The target was the hydrogenase maturation factor HypA from Actinomycetes.

Target sequence: MHELGITQGIAEAVLDAVADARVTCVHLEIGRLSGVVADSVRFCFDLVAEGTALEGARLEIAEPAGWGACRDCGNEFDVTGPIALCRCGGGDVAVLAGRELRIRSVEVE

Starting minibinder sequence: VLAFLAALAYFERFRRRMRRKREERGEHPVARPYRRGGRRYLEINFPIPLEDYDPADDRLIFFYLVMKRILA

The predicted pose of the binder on its target:
């Protein structure tokens, strides 16, 4: 589990980007295949944000589902785990979504 | 007191290491202001590279942040 260090890194990136503005909401994107648990990030954010310009800010997290495309047959499907197998039997699957870990935007006053 | 100062030193080294890794990649958060529904937003779209974070650091970060809260 590494959500605390990740959340600290998120907070510092936000603070670098906003300079003097007061932040009222932080919008994150955490894909379901990222290996990062959104609820853990929510918990860590309260601790990390205390004493900073982010204290009291809301945290909104989008959790994009895993999505893949088979390179053998072109079929696209939901990817729910670390191993993706196409219905055609192929294991060569491109992951198109679900591994996001990013700051989308912040709301400021 | 000594344990807190050691934790503070570790935390600051962690922060410098993460910042250095961002700089080595040429990654800087850039904010683009926009308005929606009468509210002000800054679009950032900044990826967080998961591979830079070692789970082992979390224990010391947690200890530092909790001790800082207690001593406040």

Every structure and every effect on binding described here was computed, not measured, and reflects how a prediction judged the interface.

When the first design put tryptophan in place of Ile61, in the binder's second helix, predicted binding to the target went down sharply. Isoleucine had rested against the target's Leu4, a natural pairing of compact, greasy side chains. With tryptophan, the binder could not be placed reliably, so there were no new contacts to interpret. The large ring may simply not have fitted. The starting sequence remained the baseline.

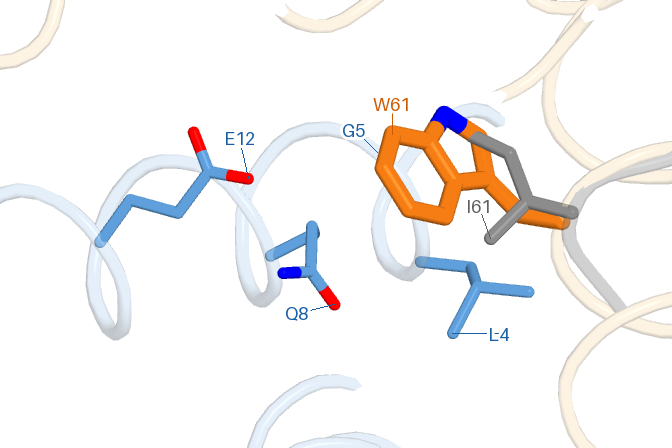
Tryptophan (orange) in place of the binder's Ile61 (gray), with the target's Leu4, Gly5, Gln8 and Glu12 in blue. These views use one predicted model apiece and draw its polar contacts as dashes; the text goes by what most predictions agree on, which may be fewer bonds.

The binder with leucine in place of Pro55 underperformed the baseline in the prediction. Proline, early in the second helix, had lain against the target's His2, whereas leucine met Met1 instead. Leucine offers more hydrophobic surface, but proline's rigid ring may have been better at positioning this part of the helix beside the target's N-terminus. Proline stayed.

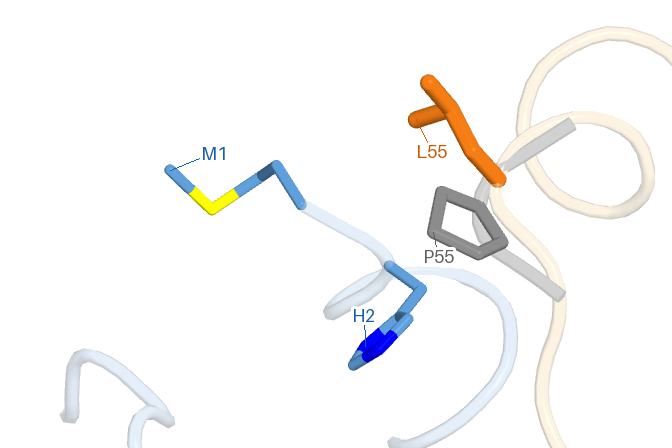
Leucine in place of the binder's Pro55, with the target's Met1 and His2.

When it came to isoleucine in place of Pro47, in the binder's third strand, modelled binding got better. Proline had only grazed the target's Leu101 and Arg102, while isoleucine settled against Glu100 and Arg102. The binder residues on either side formed backbone hydrogen bonds with a target strand. Proline generally suits such a setting poorly and beta-branched isoleucine suits it well, so both strand shape and packing may have helped. This design became the baseline.

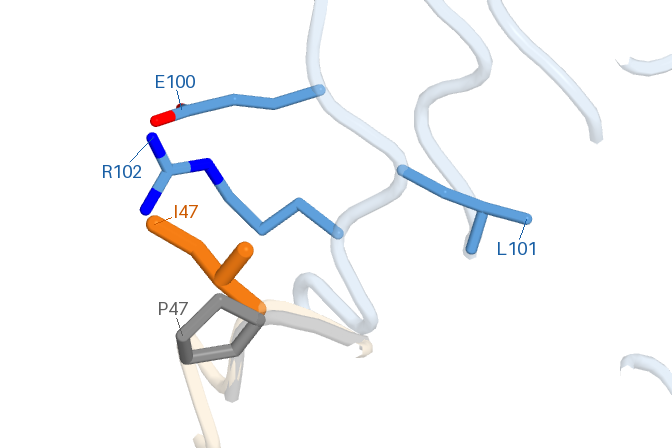
Isoleucine in place of the binder's Pro47, with the target's Glu100, Leu101 and Arg102.

What tyrosine in place of Arg69 produced was weaker predicted binding. Arginine, late in the second helix, had leaned on the target's Glu50 and formed a salt bridge with it. Uncharged tyrosine hardly reached that residue, and the binder's Leu65 also lost touch with the target's Leu47. The missing charge pair was a likely cause, and the change was dropped.

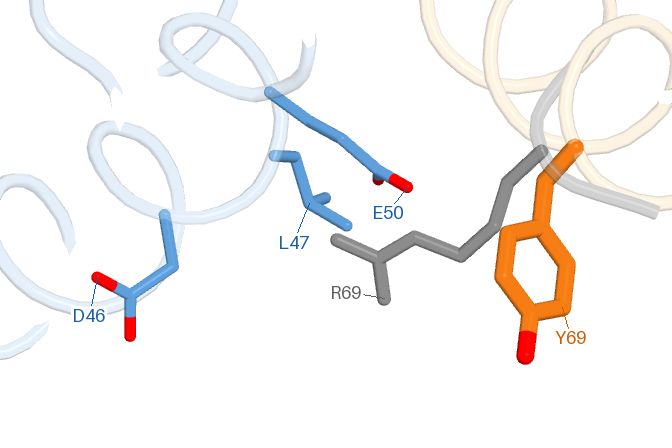
Tyrosine in place of the binder's Arg69, with the target's Asp46, Leu47 and Glu50.

Should arginine be put in place of Lys68, the prediction said, recognition of the target would improve. Lysine, also in the second helix, had just brushed the target's Glu50, and arginine made similarly faint contact with Leu47, Val48 and Glu50. The clearer differences lay elsewhere: the binder's Arg69 gained a salt bridge to the target's Asp46, and its Phe62 reached the target's Met1. The benefit may therefore have been indirect. Arg68 joined Ile47 in the baseline.

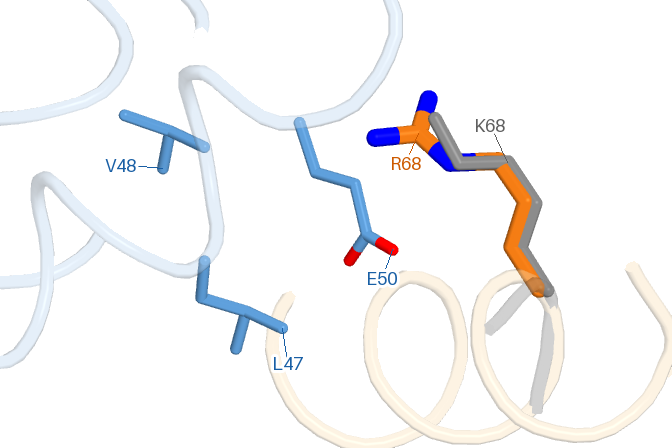
Arginine in place of the binder's Lys68, with the target's Leu47, Val48 and Glu50.

According to the prediction, methionine in place of Ile61 made the binder worse at holding the target. Methionine kept the contact with the target's Leu4 and added Gly5 and Gln8, while the binder's Arg69 gained a hydrogen bond to the target backbone at Asp46. However, the binder's Phe62 and Leu65 parted from the target's Met1 and Val48, respectively. Together with the tryptophan result, this suggested that a compact side chain seated the helix better than one with more reach. Isoleucine was kept.

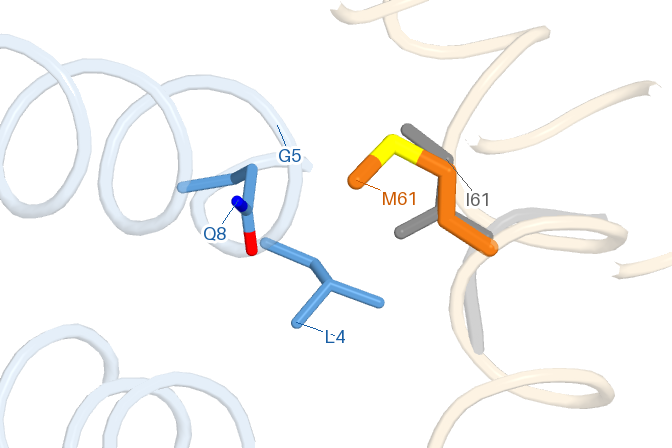
Methionine in place of the binder's Ile61, with the target's Leu4, Gly5 and Gln8.

With tyrosine in place of Asp58, in the second helix, computed binding went down steeply. Aspartate had touched the target's Leu4 and hydrogen-bonded to the backbone of Leu4 and Gly5. These sat at the start of a target helix, where exposed amide groups typically welcome a small, negatively charged cap. Tyrosine gave up those bonds and lay against Met1 and His2. The binder's Tyr53 gained a backbone hydrogen bond to the target's His2, but its Phe62 and Leu65 lost some packing. Removing the cap probably mattered most, and the baseline stood.

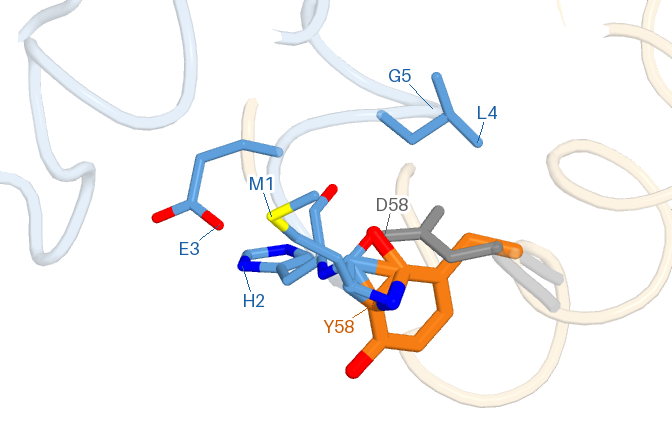
Tyrosine in place of the binder's Asp58, with the target's Met1 through Gly5.

The binder with isoleucine in place of Met18 roughly matched the baseline in predicted binding. Neither side chain at this first-helix position made lasting contact with the target, which fitted the neutral result. Elsewhere, the binder's Arg22 gained a hydrogen bond to the target backbone at Gly9, and its Phe62 slipped off the target's Met1. The change was not carried forward.

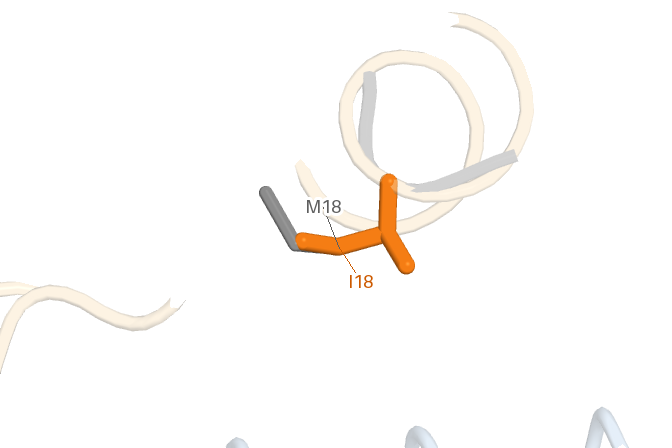
Isoleucine in place of the binder's Met18, with no target residue near enough to be drawn.

As for lysine in place of Arg69, modelled binding got worse. In this baseline, arginine formed salt bridges with both Asp46 and Glu50 of the target. Lysine held on to Glu50 alone, and the binder's Phe62 again lost the target's Met1. Positive charge by itself seemed insufficient, perhaps because arginine's longer, broader tip was needed to span the acidic pair. Arginine stayed.

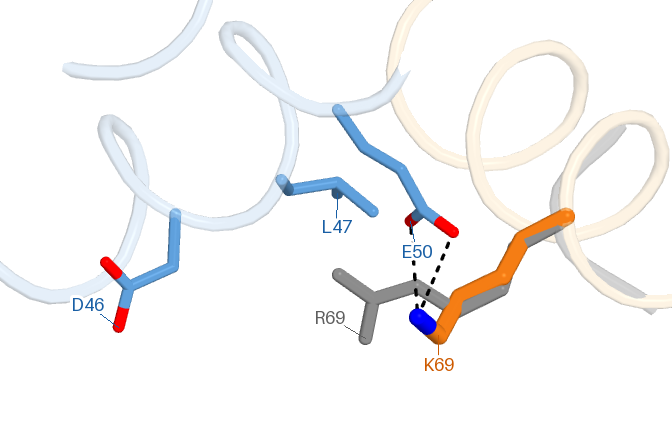
Lysine in place of the binder's Arg69, with the target's Asp46, Leu47 and Glu50.

What came of tryptophan in place of Asp58 was far weaker predicted binding. The ring rested only on the target's Met1, and the hydrogen bonds to Leu4 and Gly5 vanished. The binder's Arg19 also lost a salt bridge to the target's Glu12 and its Phe62 left Met1, although its Arg69 gained a hydrogen bond to the target backbone at Asp46. As with tyrosine, aromatic bulk appeared to be no substitute for a helix cap, and the change was discarded.

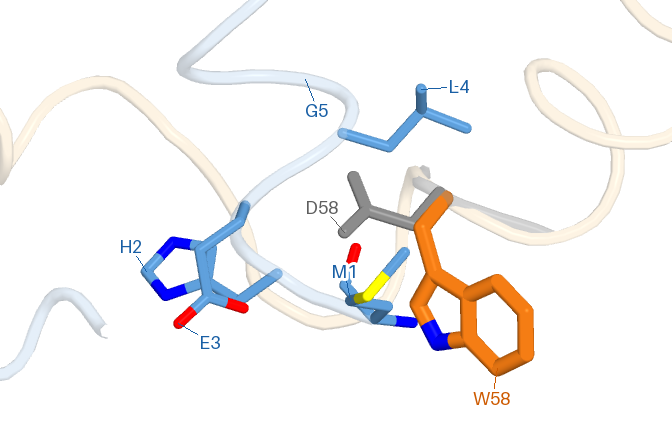
Tryptophan in place of the binder's Asp58, with the target's Met1 through Gly5.

Were valine put in place of Arg40, in the second strand, recognition of the target was expected to continue largely unaltered. Valine preserved the backbone pairing and side-chain contact with the target's Val108, but not arginine's hydrogen bond to the backbone of Glu109. The binder's Arg39 and Phe62 also shed some packing. The strand pairing, which valine supports well, seemed to matter more here than the charge. The baseline kept Arg40.

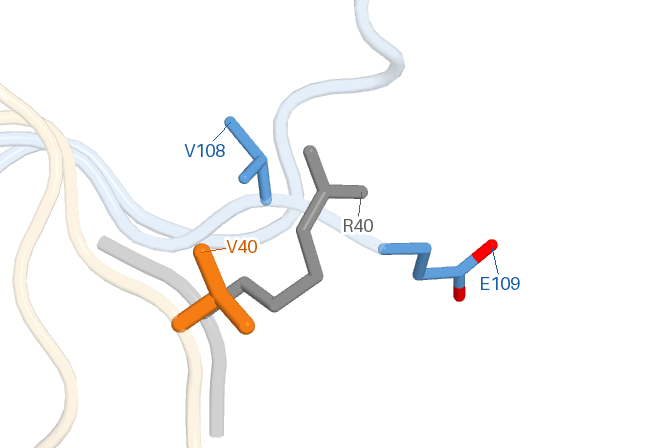
Valine in place of the binder's Arg40, with the target's Val108 and Glu109.

By the prediction's account, aspartate in place of Phe11 made the binder much worse at holding the target. Phenylalanine, in the first helix, had pressed against the target's Gln8, which aspartate scarcely reached. Farther away, the binder's Arg69 lost its salt bridge to the target's Asp46. Trading a broad hydrophobic ring for a short acid may have disturbed the binder's own packing as well as the interface. Phenylalanine was retained.

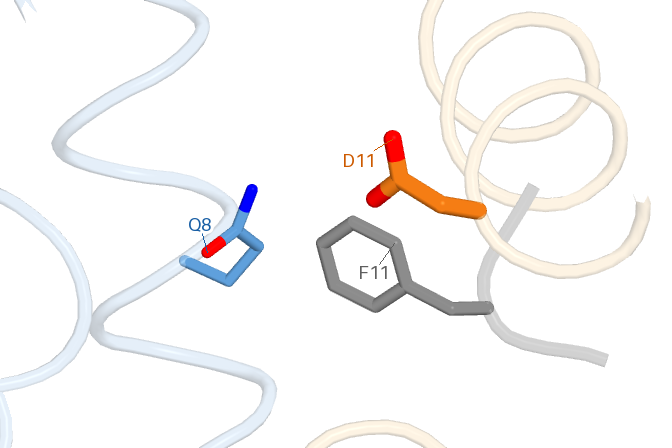
Aspartate in place of the binder's Phe11, with the target's Gln8.

When proline was put in place of Leu60, in the second helix, predicted binding went up. Neither residue had a persistent contact with the target, but the binder's nearby Asp58 gained a hydrogen bond to the backbone of the target's His2. Proline often disrupts helices, yet here its restricted backbone may have helped to aim that aspartate, though the contacts did not establish a cause. Pro60 entered the baseline alongside Ile47 and Arg68.

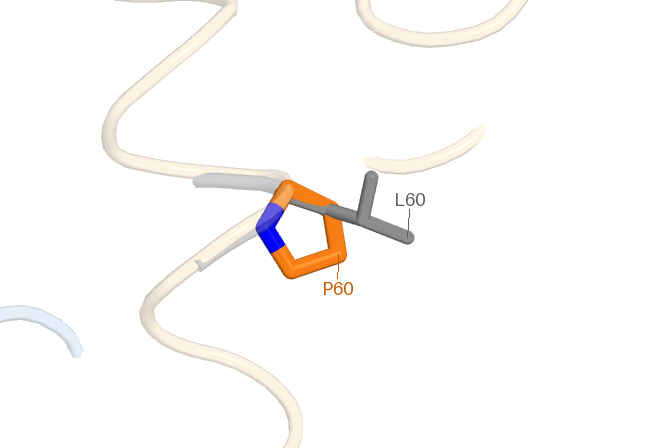
Proline in place of the binder's Leu60, with no target residue close enough to show.

The binder with tyrosine in place of Arg69, now built on the updated baseline, was predicted to underperform it. This time tyrosine did sit against the target's Glu50, but it could not reproduce arginine's salt bridges to Asp46 and Glu50. Touching this acidic patch without complementing its charge again seemed a poor trade, and Arg69 remained.

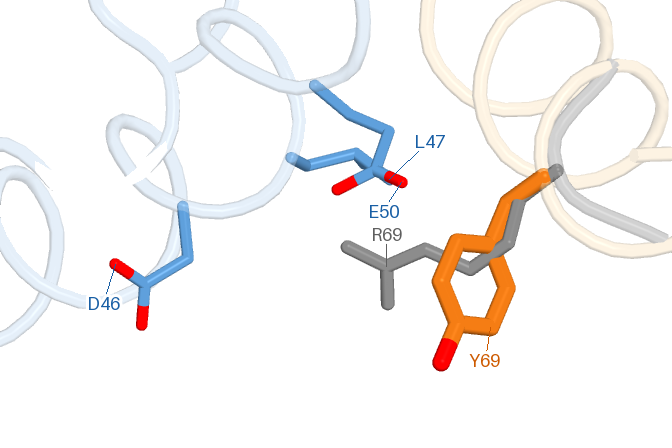
Tyrosine in place of the binder's Arg69, shown with Asp46, Leu47 and Glu50 of the target.

When it came to glycine in place of Arg39, in the second strand, computed binding got worse. Arginine had lain along the target's Glu107 and formed a salt bridge with it, despite being near the target's like-charged Arg58. Glycine removed that possible repulsion but made no stable contact. The binder's Arg40 also lost its hydrogen bond to the target's Glu109, and its Leu42 left the target's Val18, hinting that flexible glycine loosened the strand. The change was set aside.

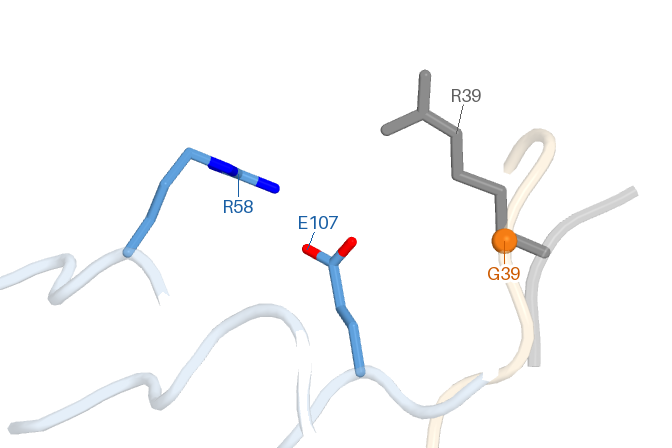
Glycine in place of the binder's Arg39, with the target's Arg58 and Glu107.

What tyrosine in place of Leu42 produced was essentially unaltered predicted binding. Like leucine, it nestled against the target's Val18, Val106 and Val108 and maintained the second strand's backbone pairing with Val106. The binder's Arg40 and Leu65 lost packing against the target's Glu109 and Leu4, respectively. The valine patch apparently accepted a larger ring without rewarding it, so leucine stayed.

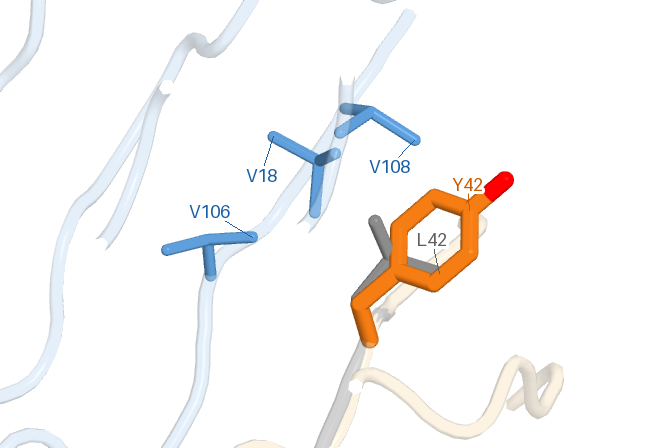
Tyrosine in place of the binder's Leu42, with the target's Val18, Val106 and Val108.

Should tyrosine be put in place of Phe62, the prediction indicated, recognition of the target would continue much as before. This second-helix ring still lay against the target's Leu4 and Leu47 and now also reached Met1, while the binder's Asp58 lost its hydrogen bond to the target's His2. The ring common to both residues probably did the work, with the hydroxyl offering no net gain. Phenylalanine was kept.

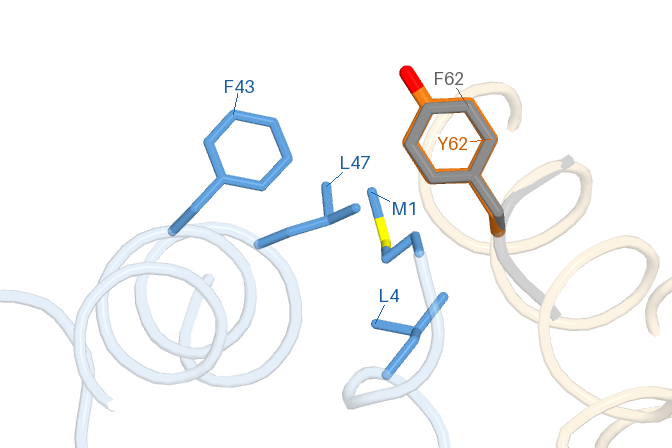
Tyrosine in place of the binder's Phe62, with the target's Met1, Leu4, Phe43 and Leu47.

The best design overall carried isoleucine in place of Pro47, proline in place of Leu60 and arginine in place of Lys68. Its predicted binding was far better than that of the starting design, and its interface was modelled with confidence.

Final sequence: VLAFLAALAYFERFRRRMRRKREERGEHPVARPYRRGGRRYLEINFIIPLEDYDPADDRPIFFYLVMRRILA

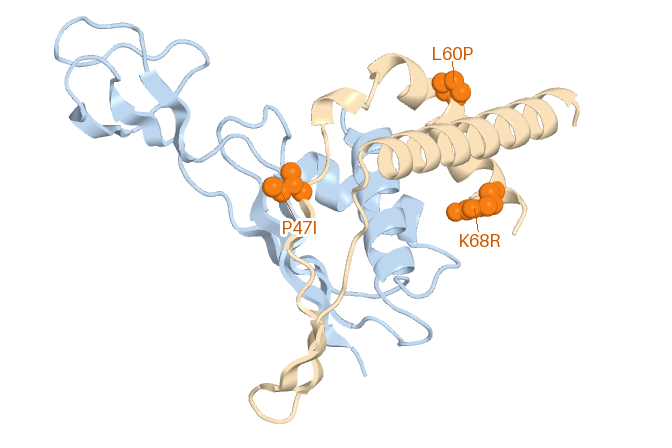
The whole final complex, with the target in pale blue, the binder in pale orange and the side chains that differ from the start as orange spheres.

Taken together, the predictions favored a binder that fitted closely around the start of HypA's first helix. That meant aspartate at binder position 58 to hydrogen-bond with the target backbone, compact Ile61 and an aromatic ring at 62 against the target's Leu4, and Phe11 against the target's Gln8. Prolines at 55 and 60 were preferred to leucine, possibly for the shape they imposed.

Along the target's strand from Leu101 to Val108, the predictions favored backbone pairing supported by isoleucine at binder position 47, with either leucine or tyrosine at 42 covering the valine patch. They also favored arginines facing acidic residues: the binder's Arg39 at the target's Glu107, Arg68 near Glu50, and Arg69 spanning Asp46 and Glu50. Binder positions 18 and 40 tolerated the changes tried. The changes to avoid were aromatics at 58, longer or bulkier side chains at 61, aspartate at 11, glycine at 39, and lysine or tyrosine at 69.